# An antibody interface on UDP-N-acetylmuramate--L-alanine ligase

The surface covered by the binder combines helices rich in acidic residues with loops that expose aromatic side chains and backbone groups. It belongs to UDP-N-acetylmuramate--L-alanine ligase from *Frankliniella fusca*, possibly represented here by a single domain. The binder is an antibody Fv, numbered sequentially along each chain. All structures and shifts in binding are computed, and none has been checked by experiment.

Target sequence: MYRLLLVVLALAATVYSARVDYDYADVLHRVEVCLQPLPTEWGSFAQPRKEALKDAEYKIRYGFAKEKIIEVIDERMAIYPYAIDGTMRATVDKCLNASLP

Starting design: VH: DVQLQESGPSLVKPSQTLSLTCSVTGDTSSIPYWSWIRKFPGNRLEYMGYVDLDGNARYNPSLKSRISITRDTSKNQYYLDLNSVTTEDTATYYCANSTFAYWGQGTLVTVSA VL: DIVLTQSPATLSVTPGNSVSLSCRASQSILRFLHWYQQKSHESPRLLIKFAKRLESGIPSRFSGSGSGTDFTLSINSVETEDFGMYFCQQIFDFPFTFGGGTKLEIK

In silico complex, binder last:
């Protein structure tokens, strides 16, 4: 049972990755561009741009809709209220809404 | 799981400094900042400010230079100091984590002569 | 500061009926809005984050909607444990202001 489940999950991940690779690279690049306003580092404890990109990458890899991609980026931005103000959040969201398919 | 508990005096005289402690237990390793919030009589909530993992703080401008939020990493404690208090500072004071998913039980502080 | 206006101030409902609570922002806050419940002698309880996302452990009869300036908290089939205060909070820009609250009470 458990070993069969692991094989099924591995096969699904392989097929999913192969199916998404073209769209994955394009969408990830568009997200990366829109995240440029975010700081690369904040204090000794955070990398907001890299963290937001990683959250988005997961959603893109598994074929989530644009709205879910924006949602996880918004959530990441909200945990750094000193580093990321409302103007910066609005700039990122505007870019994402215009750029993502 | 994370638990927060506020402690400090329940009665403070006008012009004195109100000093509160937030004691935190549980896994805090991924929490980037800690907030103080207060609730006035009449159910009005005010966000007071926060302190981050590096000890940097940001304060609501409504409190100007009266407020200080600090931390002691060795004790996992976060402190609120509000100086020059008046009766208008009478409120229940809360600490909360960065996502506002965890709050302390709150502590009522009365400012009275 | 961003002002959040909640309406109505008080809402009376018979258990089993559904209700909607309003929160309106003085400027666009996108989806950066949280909803809280606070019962007597308790701390605030996060219900909905980012306008629409149900917090873990919150019953599915609670839901949130809206973006920009107009937000709604909905409670399907109100239960007796749902009576109390409800607050919205914006987390768009510092300081992270709260609405004035809506009291949900038994009719």
């Amino acid at each position: 049972m458990y070993r069969l489940l692991l094989v099924v999950l591995a096969l699904a991940a392989t097929v999913y990755s192969a199916r998404v690779d073209y769209d994955y690279a394009d969408v990830l690049h568009r997200v990366e561009v829109c995240l440029q306003p975010l700081p690369t580092e904040w204090g000794s404890f955070a990398q907001p741009r890299k963290e937001a990109l990683k959250d988005a990458e997961y959603k893109i890899r598994y074929g989530f809709a644009k709205e879910k991609i924006i949602e996880v980026i918004d959530e990441r931005m909200a945990i750094y209220p000193y580093a990321i103000d409302g103007t910066m959040r609005a700039t990122v969201d505007k870019c994402l809404n215009a750029s993502l398919p | 799981d994370v638990q927060l508990q506020e402690s400090g005096p329940s009665l403070v005289k006008p012009s004195q400094t109100l000093s509160l402690t937030c004691s935190v237990t549980g896994d805090t390793s991924s929490i980037p900042y800690w907030s103080w919030i207060r609730k006035f009589p009449g159910n009005r909530l005010e966000y007071m400010g926060y302190v981050d993992l590096d000890g940097n703080a940001r304060y609501n401008p409504s409190l100007k230079s009266r407020i200080s939020i600090t931390r002691d990493t060795s004790k996992n404690q976060y402190y609120l100091d509000l100086n020059s208090v008046t009766t208008e500072d009478t409120a229940t004071y809360y600490c909360a984590n960065s996502t506002f998913a965890y709050w302390g039980q709150g502590t009522l502080v009365t400012v009275s002569a | 500061d961003i002002v959040l206006t909640q309406s109505p101030a008080t809402l009376s409902v018979t258990p089993g009926n559904s209700v909607s609570l309003s929160c309106r922002a003085s400027q666009s806050i996108l989806r950066f809005l949280h909803w809280y419940q606070q019962k007597s002698h308790e701390s605030p309880r996060l219900l909905i984050k980012f306008a629409k996302r149900l917090e873990s452990g919150i019953p599915s009869r609670f839901s949130g909607s809206g973006s920009g300036t107009d937000f709604t908290l909905s409670i399907n089939s109100v239960e007796t444990e749902d009576f109390g205060m409800y607050f919205c909070q914006q987390i768009f820009d510092f300081p992270f202001t709260f609405g004035g609250g809506t009291k949900l009470e038994i009719k």

## The light chain along the helices

Round 1 makes light-chain F50Y in the starting design, the initial running best, and computed binding goes down. Both rings rest against target Glu75 and Ala78, so the contacts do not explain the cost of the hydroxyl.

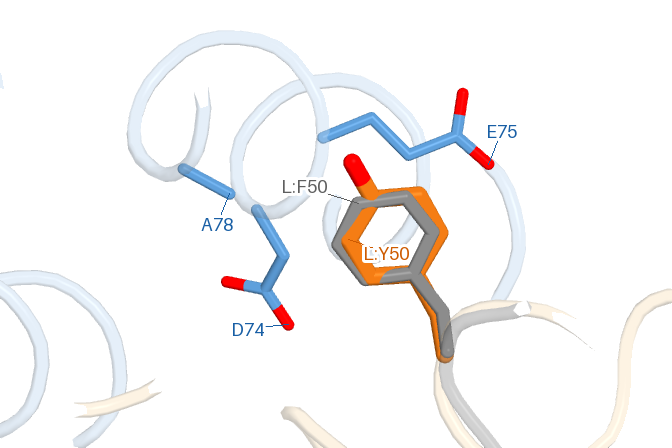
Light-chain F50Y, with the old side chain gray, the new one orange, and target Asp74, Glu75 and Ala78 blue. Only one of the repeated predictions is pictured each time, with dashes for its possible hydrogen bonds; some don't hold up in repeat predictions, and the text doesn't count them.

In round 2, light-chain R53Q leaves computed binding about level and is not kept. Arginine forms a salt bridge with target Glu75, whereas glutamine hydrogen-bonds to it and lies against Glu71. These neutral contacts may compensate for the lost charge pair.

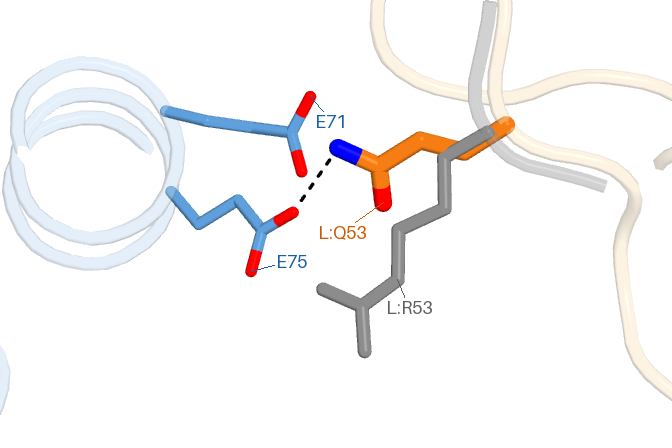
Light-chain R53Q beside target Glu71 and Glu75.

Light-chain F92D, in round 3, is predicted to diminish binding sharply. Phenylalanine covers target Gly86, and the aspartate variant cannot be placed reliably. Glycine leaves its backbone exposed, which probably suits a flat ring better than a charge that prefers water.

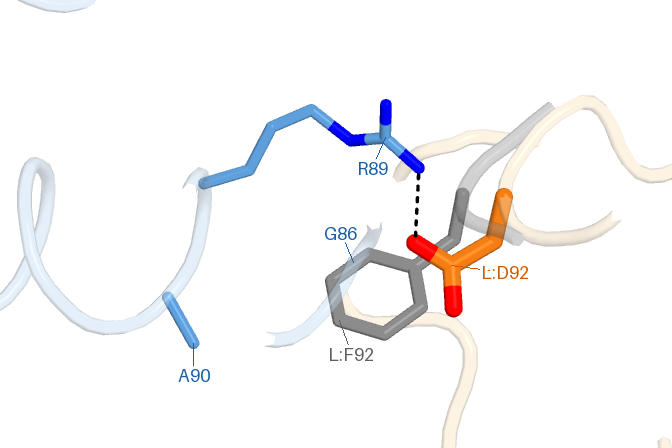
Light-chain F92D near target Gly86, Arg89 and Ala90.

## The first heavy-chain loop and the light-chain contacts

Round 4 introduces heavy-chain P32Y, and computed binding goes up. Proline meets only target Phe45, while tyrosine also reaches Ala46 and Ile79, suggesting that the larger ring covers this nonpolar patch more fully. Light-chain Phe92 also gains contact with target Arg89. This design becomes the running best.

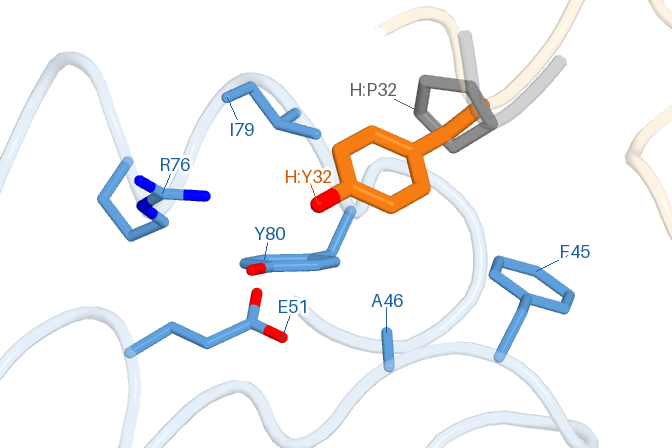
Heavy-chain P32Y among target residues including Phe45, Ala46 and Ile79.

With heavy-chain Y33L + light-chain F50Y + light-chain D93Y in round 5, computed binding goes down steeply. Leu33 exchanges target Pro81 for Trp42 and Tyr82, Tyr93 exchanges target Gly86 for Asp85 and Thr87, and light-chain position 50 keeps its partners. Heavy-chain Tyr50 also loses target Pro81 and its hydrogen bond to the Tyr82 backbone. Loosening around that loop may matter, but no single change can be assigned the whole loss.

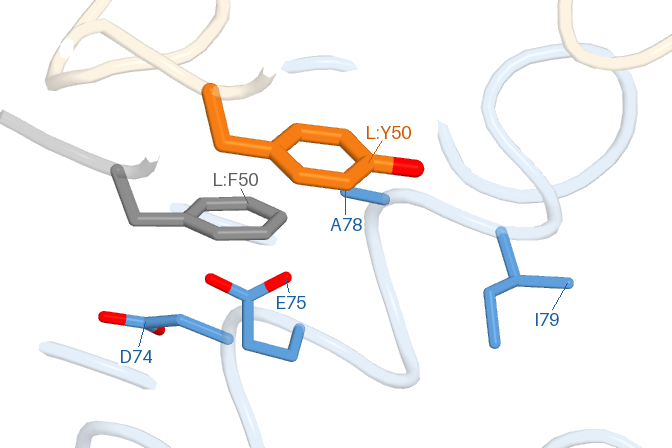
Light-chain F50Y with target Asp74, Glu75, Ala78 and Ile79.

Round 6 combines heavy-chain T28P + heavy-chain W34L + light-chain R53Q and is predicted to boost binding. Gln53 again replaces the salt bridge with a hydrogen bond to target Glu75 and contact with Glu71. Neither heavy-chain position touches the target steadily, before or after, so any effect is presumably indirect, perhaps through loop shape. Heavy-chain Asn56 gains target Tyr82 and light-chain Leu30 gains target Ala90. Meanwhile, heavy-chain Tyr32 and Asp52 leave target Phe45, and heavy-chain Arg58 loses a hydrogen bond to the target Pro81 backbone. All three changes enter the running best.

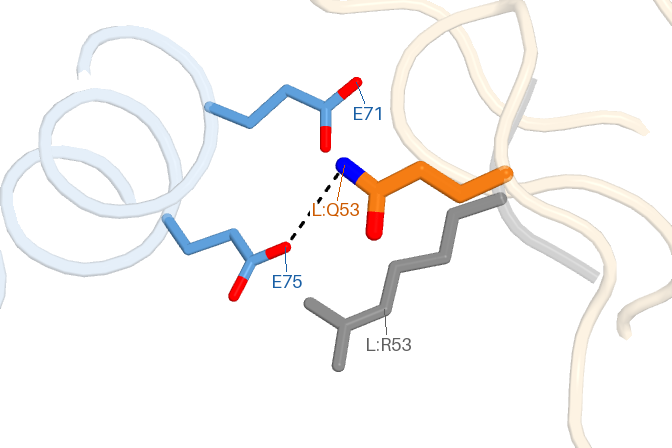
Light-chain R53Q facing target Glu71 and Glu75.

## Around target Tyr82, Asp74 and Arg89

In round 7, heavy-chain A57S + heavy-chain T99S + light-chain I91L sends computed binding far down. The Ile91 backbone hydrogen-bonds to target Arg89, which leucine merely grazes. Neither serine makes a steady contact, and heavy-chain Asn56 loses target Tyr82. Isoleucine's branching may help position the backbone, although its effect is not isolated.

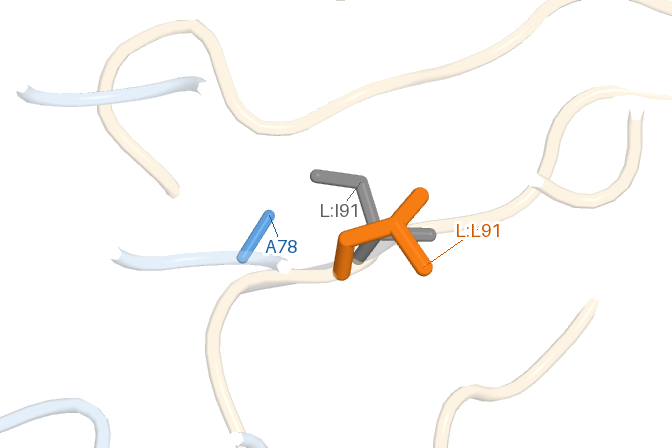
Light-chain I91L near target Ala78.

Heavy-chain N56H, in round 8, makes little difference to predicted binding. Histidine keeps asparagine's contact with target Tyr82 and adds Trp42, without evident benefit. Asparagine stays in the running best.

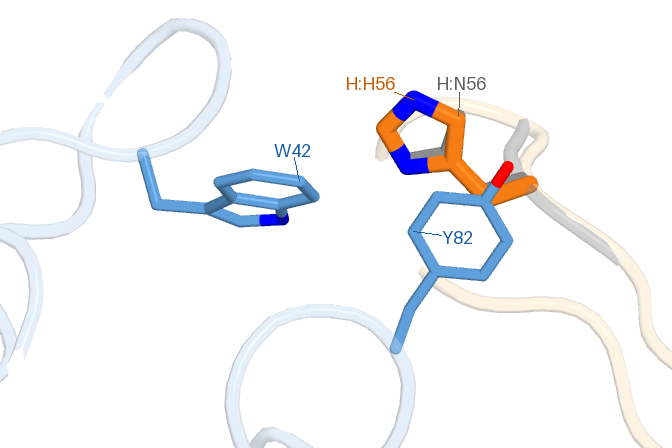
Heavy-chain N56H with target Trp42 and Tyr82.

Round 9 tries light-chain R31W, which is predicted to diminish binding greatly. Arginine lies against target Asp74 and forms a salt bridge with it. The tryptophan variant has no dependable modelled position, but a bulky neutral ring is plausibly a poor replacement on this acidic surface.

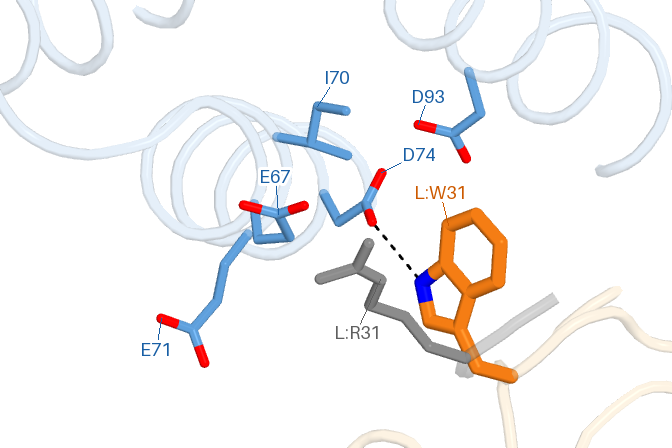
Light-chain R31W amid target Glu67, Ile70, Glu71, Asp74 and Asp93.

For heavy-chain Y33I + heavy-chain S98T + light-chain F92D in round 10, computed binding goes down heavily. Beforehand, Tyr33 rests on target Ile79 and Pro81, Ser98 brushes target Ile79, and Phe92 covers target Gly86 while its backbone bonds to Arg89. The new contacts are uncertain. F92D, unfavorable alone in round 3, could account for the loss.

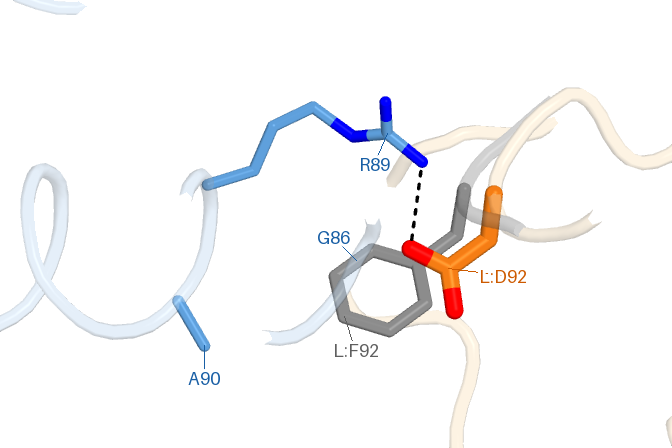
Light-chain F92D beside target Gly86, Arg89 and Ala90.

Round 11 brings light-chain L30K and a large fall in computed binding. Leucine sits against target Ala90 and Asp93. Lysine might seem a natural partner for that aspartate, yet no reliable complex emerges, which suggests that compact nonpolar contact matters more here.

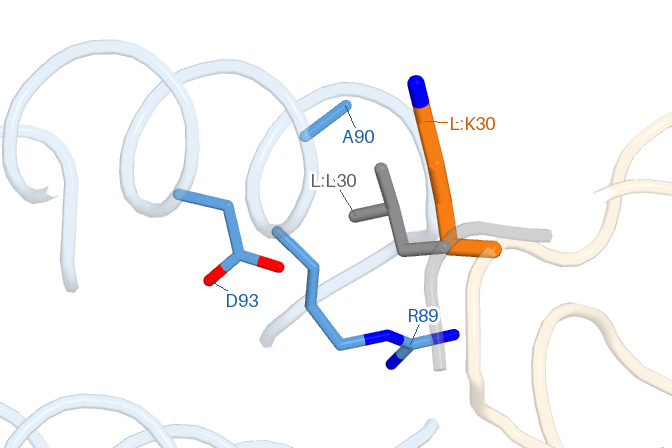
Light-chain L30K near target Arg89, Ala90 and Asp93.

Heavy-chain R58N, in round 12, is predicted to diminish binding substantially. Arginine lies along target Tyr82, which the shorter asparagine scarcely reaches, and heavy-chain Asn56 loses that ring too. New contacts from heavy-chain Asp52 to target Phe45 and light-chain Arg31 to target Glu71 apparently cannot replace arginine's reach.

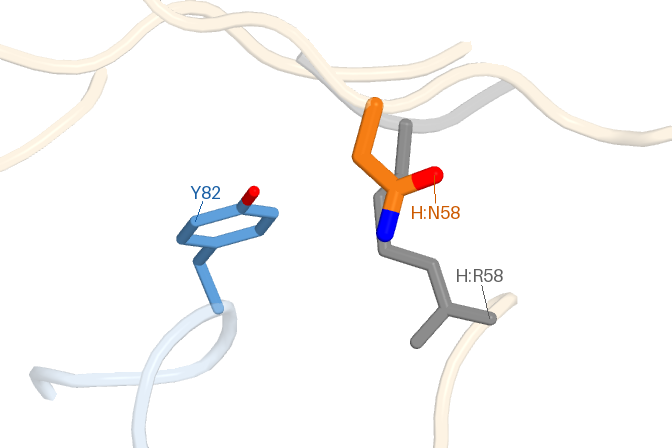
Heavy-chain R58N beside target Tyr82.

When round 13 makes light-chain F32K, computed binding goes down sharply. Phenylalanine spans target Asp74 and Arg89, while the lysine variant's placement is unresolved. A neutral ring can lie against both charges, whereas lysine may be repelled by the arginine.

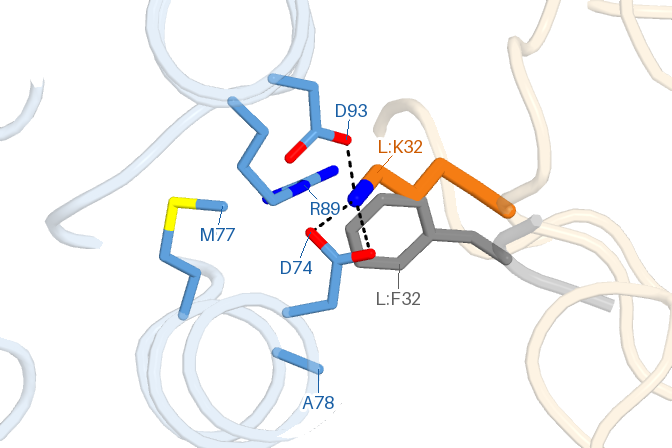
Light-chain F32K among target residues including Asp74, Ala78 and Arg89.

## The second heavy-chain loop and the helical face

Round 14 joins heavy-chain D52V + heavy-chain D54P + light-chain F50T, and computed binding drops a long way. Position 52 stays marginal, but Pro54 loses aspartate's contact with target Gly43 and its hydrogen bonds to Ser44. Thr50 retains target Glu75 while losing Asp74 and Ala78. The binder shifts, separating heavy-chain Tyr33 from target Ile79 and heavy-chain Tyr50 from target Pro81 and Tyr82. Losses on either chain could contribute.

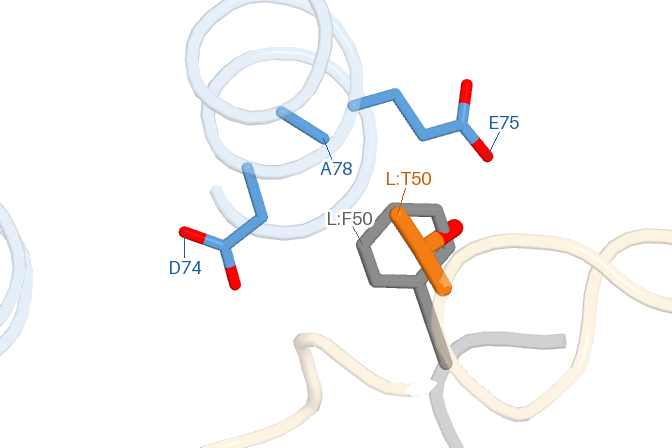
Light-chain F50T with target Asp74, Glu75 and Ala78.

In round 15, light-chain Q53R restores the starting residue and is predicted to diminish binding strongly. The salt bridge to target Glu75 returns in place of glutamine's contacts, and heavy-chain Tyr32 and Asp52 regain target Phe45. However, heavy-chain Asn56 loses target Tyr82, and light-chain Ile91 loses its hydrogen bond to target Arg89. Glutamine therefore matters in this design, although it was neutral in round 2, perhaps because the heavy-chain changes alter how the Fv sits.

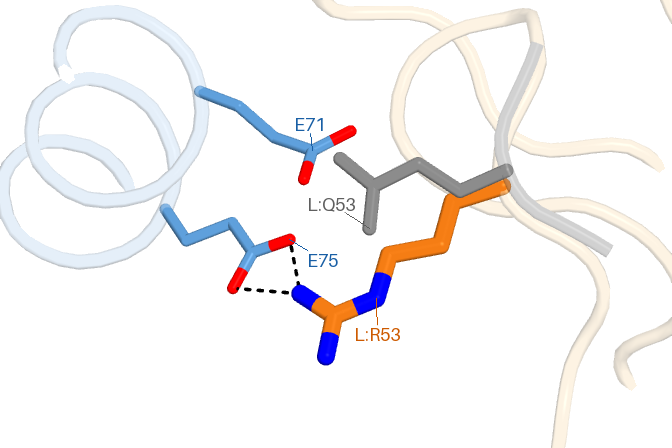
Light-chain Q53R beside target Glu71 and Glu75.

Round 16 applies heavy-chain D52E + light-chain I91Y + light-chain F92L, and computed binding goes down steeply. Glu52 hydrogen-bonds to target Trp42 and meets Tyr82, both of which aspartate only skims. Tyr91 trades target Arg89 for Ala78, while Leu92 preserves phenylalanine's contacts. New salt bridges form elsewhere, but heavy-chain Arg58 loses target Tyr82, and light-chain Leu30 and Asp93 lose packing against target Asp93 and Gly86, respectively. The losses seem to outweigh the gains.

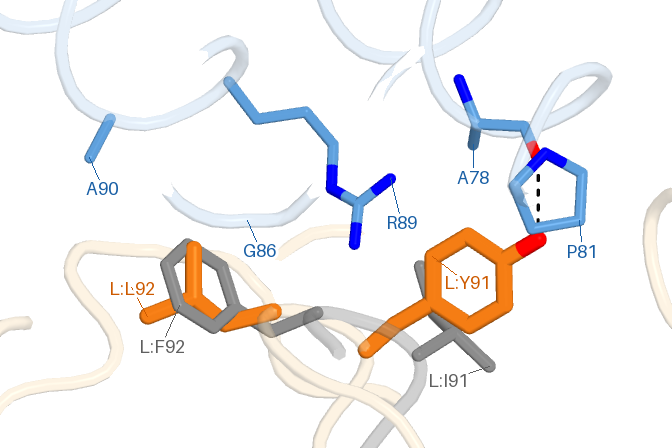
Light-chain I91Y + F92L with target Ala78, Pro81, Gly86, Arg89 and Ala90.

## The interface as a whole

The best design overall comes from round 6 and carries heavy-chain T28P + P32Y + W34L with light-chain R53Q. Together, these changes are predicted to boost binding greatly over the start, and the interface is modelled with confidence.

Final design: VH: DVQLQESGPSLVKPSQTLSLTCSVTGDPSSIYYLSWIRKFPGNRLEYMGYVDLDGNARYNPSLKSRISITRDTSKNQYYLDLNSVTTEDTATYYCANSTFAYWGQGTLVTVSA VL: DIVLTQSPATLSVTPGNSVSLSCRASQSILRFLHWYQQKSHESPRLLIKFAKQLESGIPSRFSGSGSGTDFTLSINSVETEDFGMYFCQQIFDFPFTFGGGTKLEIK

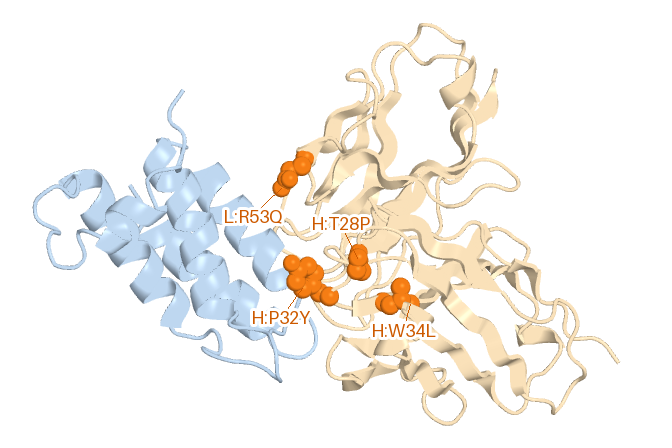
The final complex, with the target pale blue, the binder pale orange, and side chains that differ from the start as orange spheres.

On the heavy chain, the predictions favor a large aromatic residue at 32, beside target Ile79 and Tyr80, and a long side chain such as Arg58 against target Tyr82. Position 56 accepts asparagine or histidine. Heavy-chain Tyr33 and Tyr50 around target Pro81, and heavy-chain Asp54 at target Ser44, also appear worth keeping, although none is tested alone.

On the light chain, they favor nonpolar Leu30, positive Arg31 opposite target Asp74, and phenylalanines at 32, 50 and 92, with the backbone hydrogen bonds to target Arg89 intact. Neutral Gln53 is preferred once the heavy-chain changes are present. They argue against lysine at light-chain 30 or 32, tryptophan at 31, tyrosine at 50 and aspartate at 92. Acidic as this surface is, extra positive charge is not predicted to help where it displaces well-fitted neutral contacts.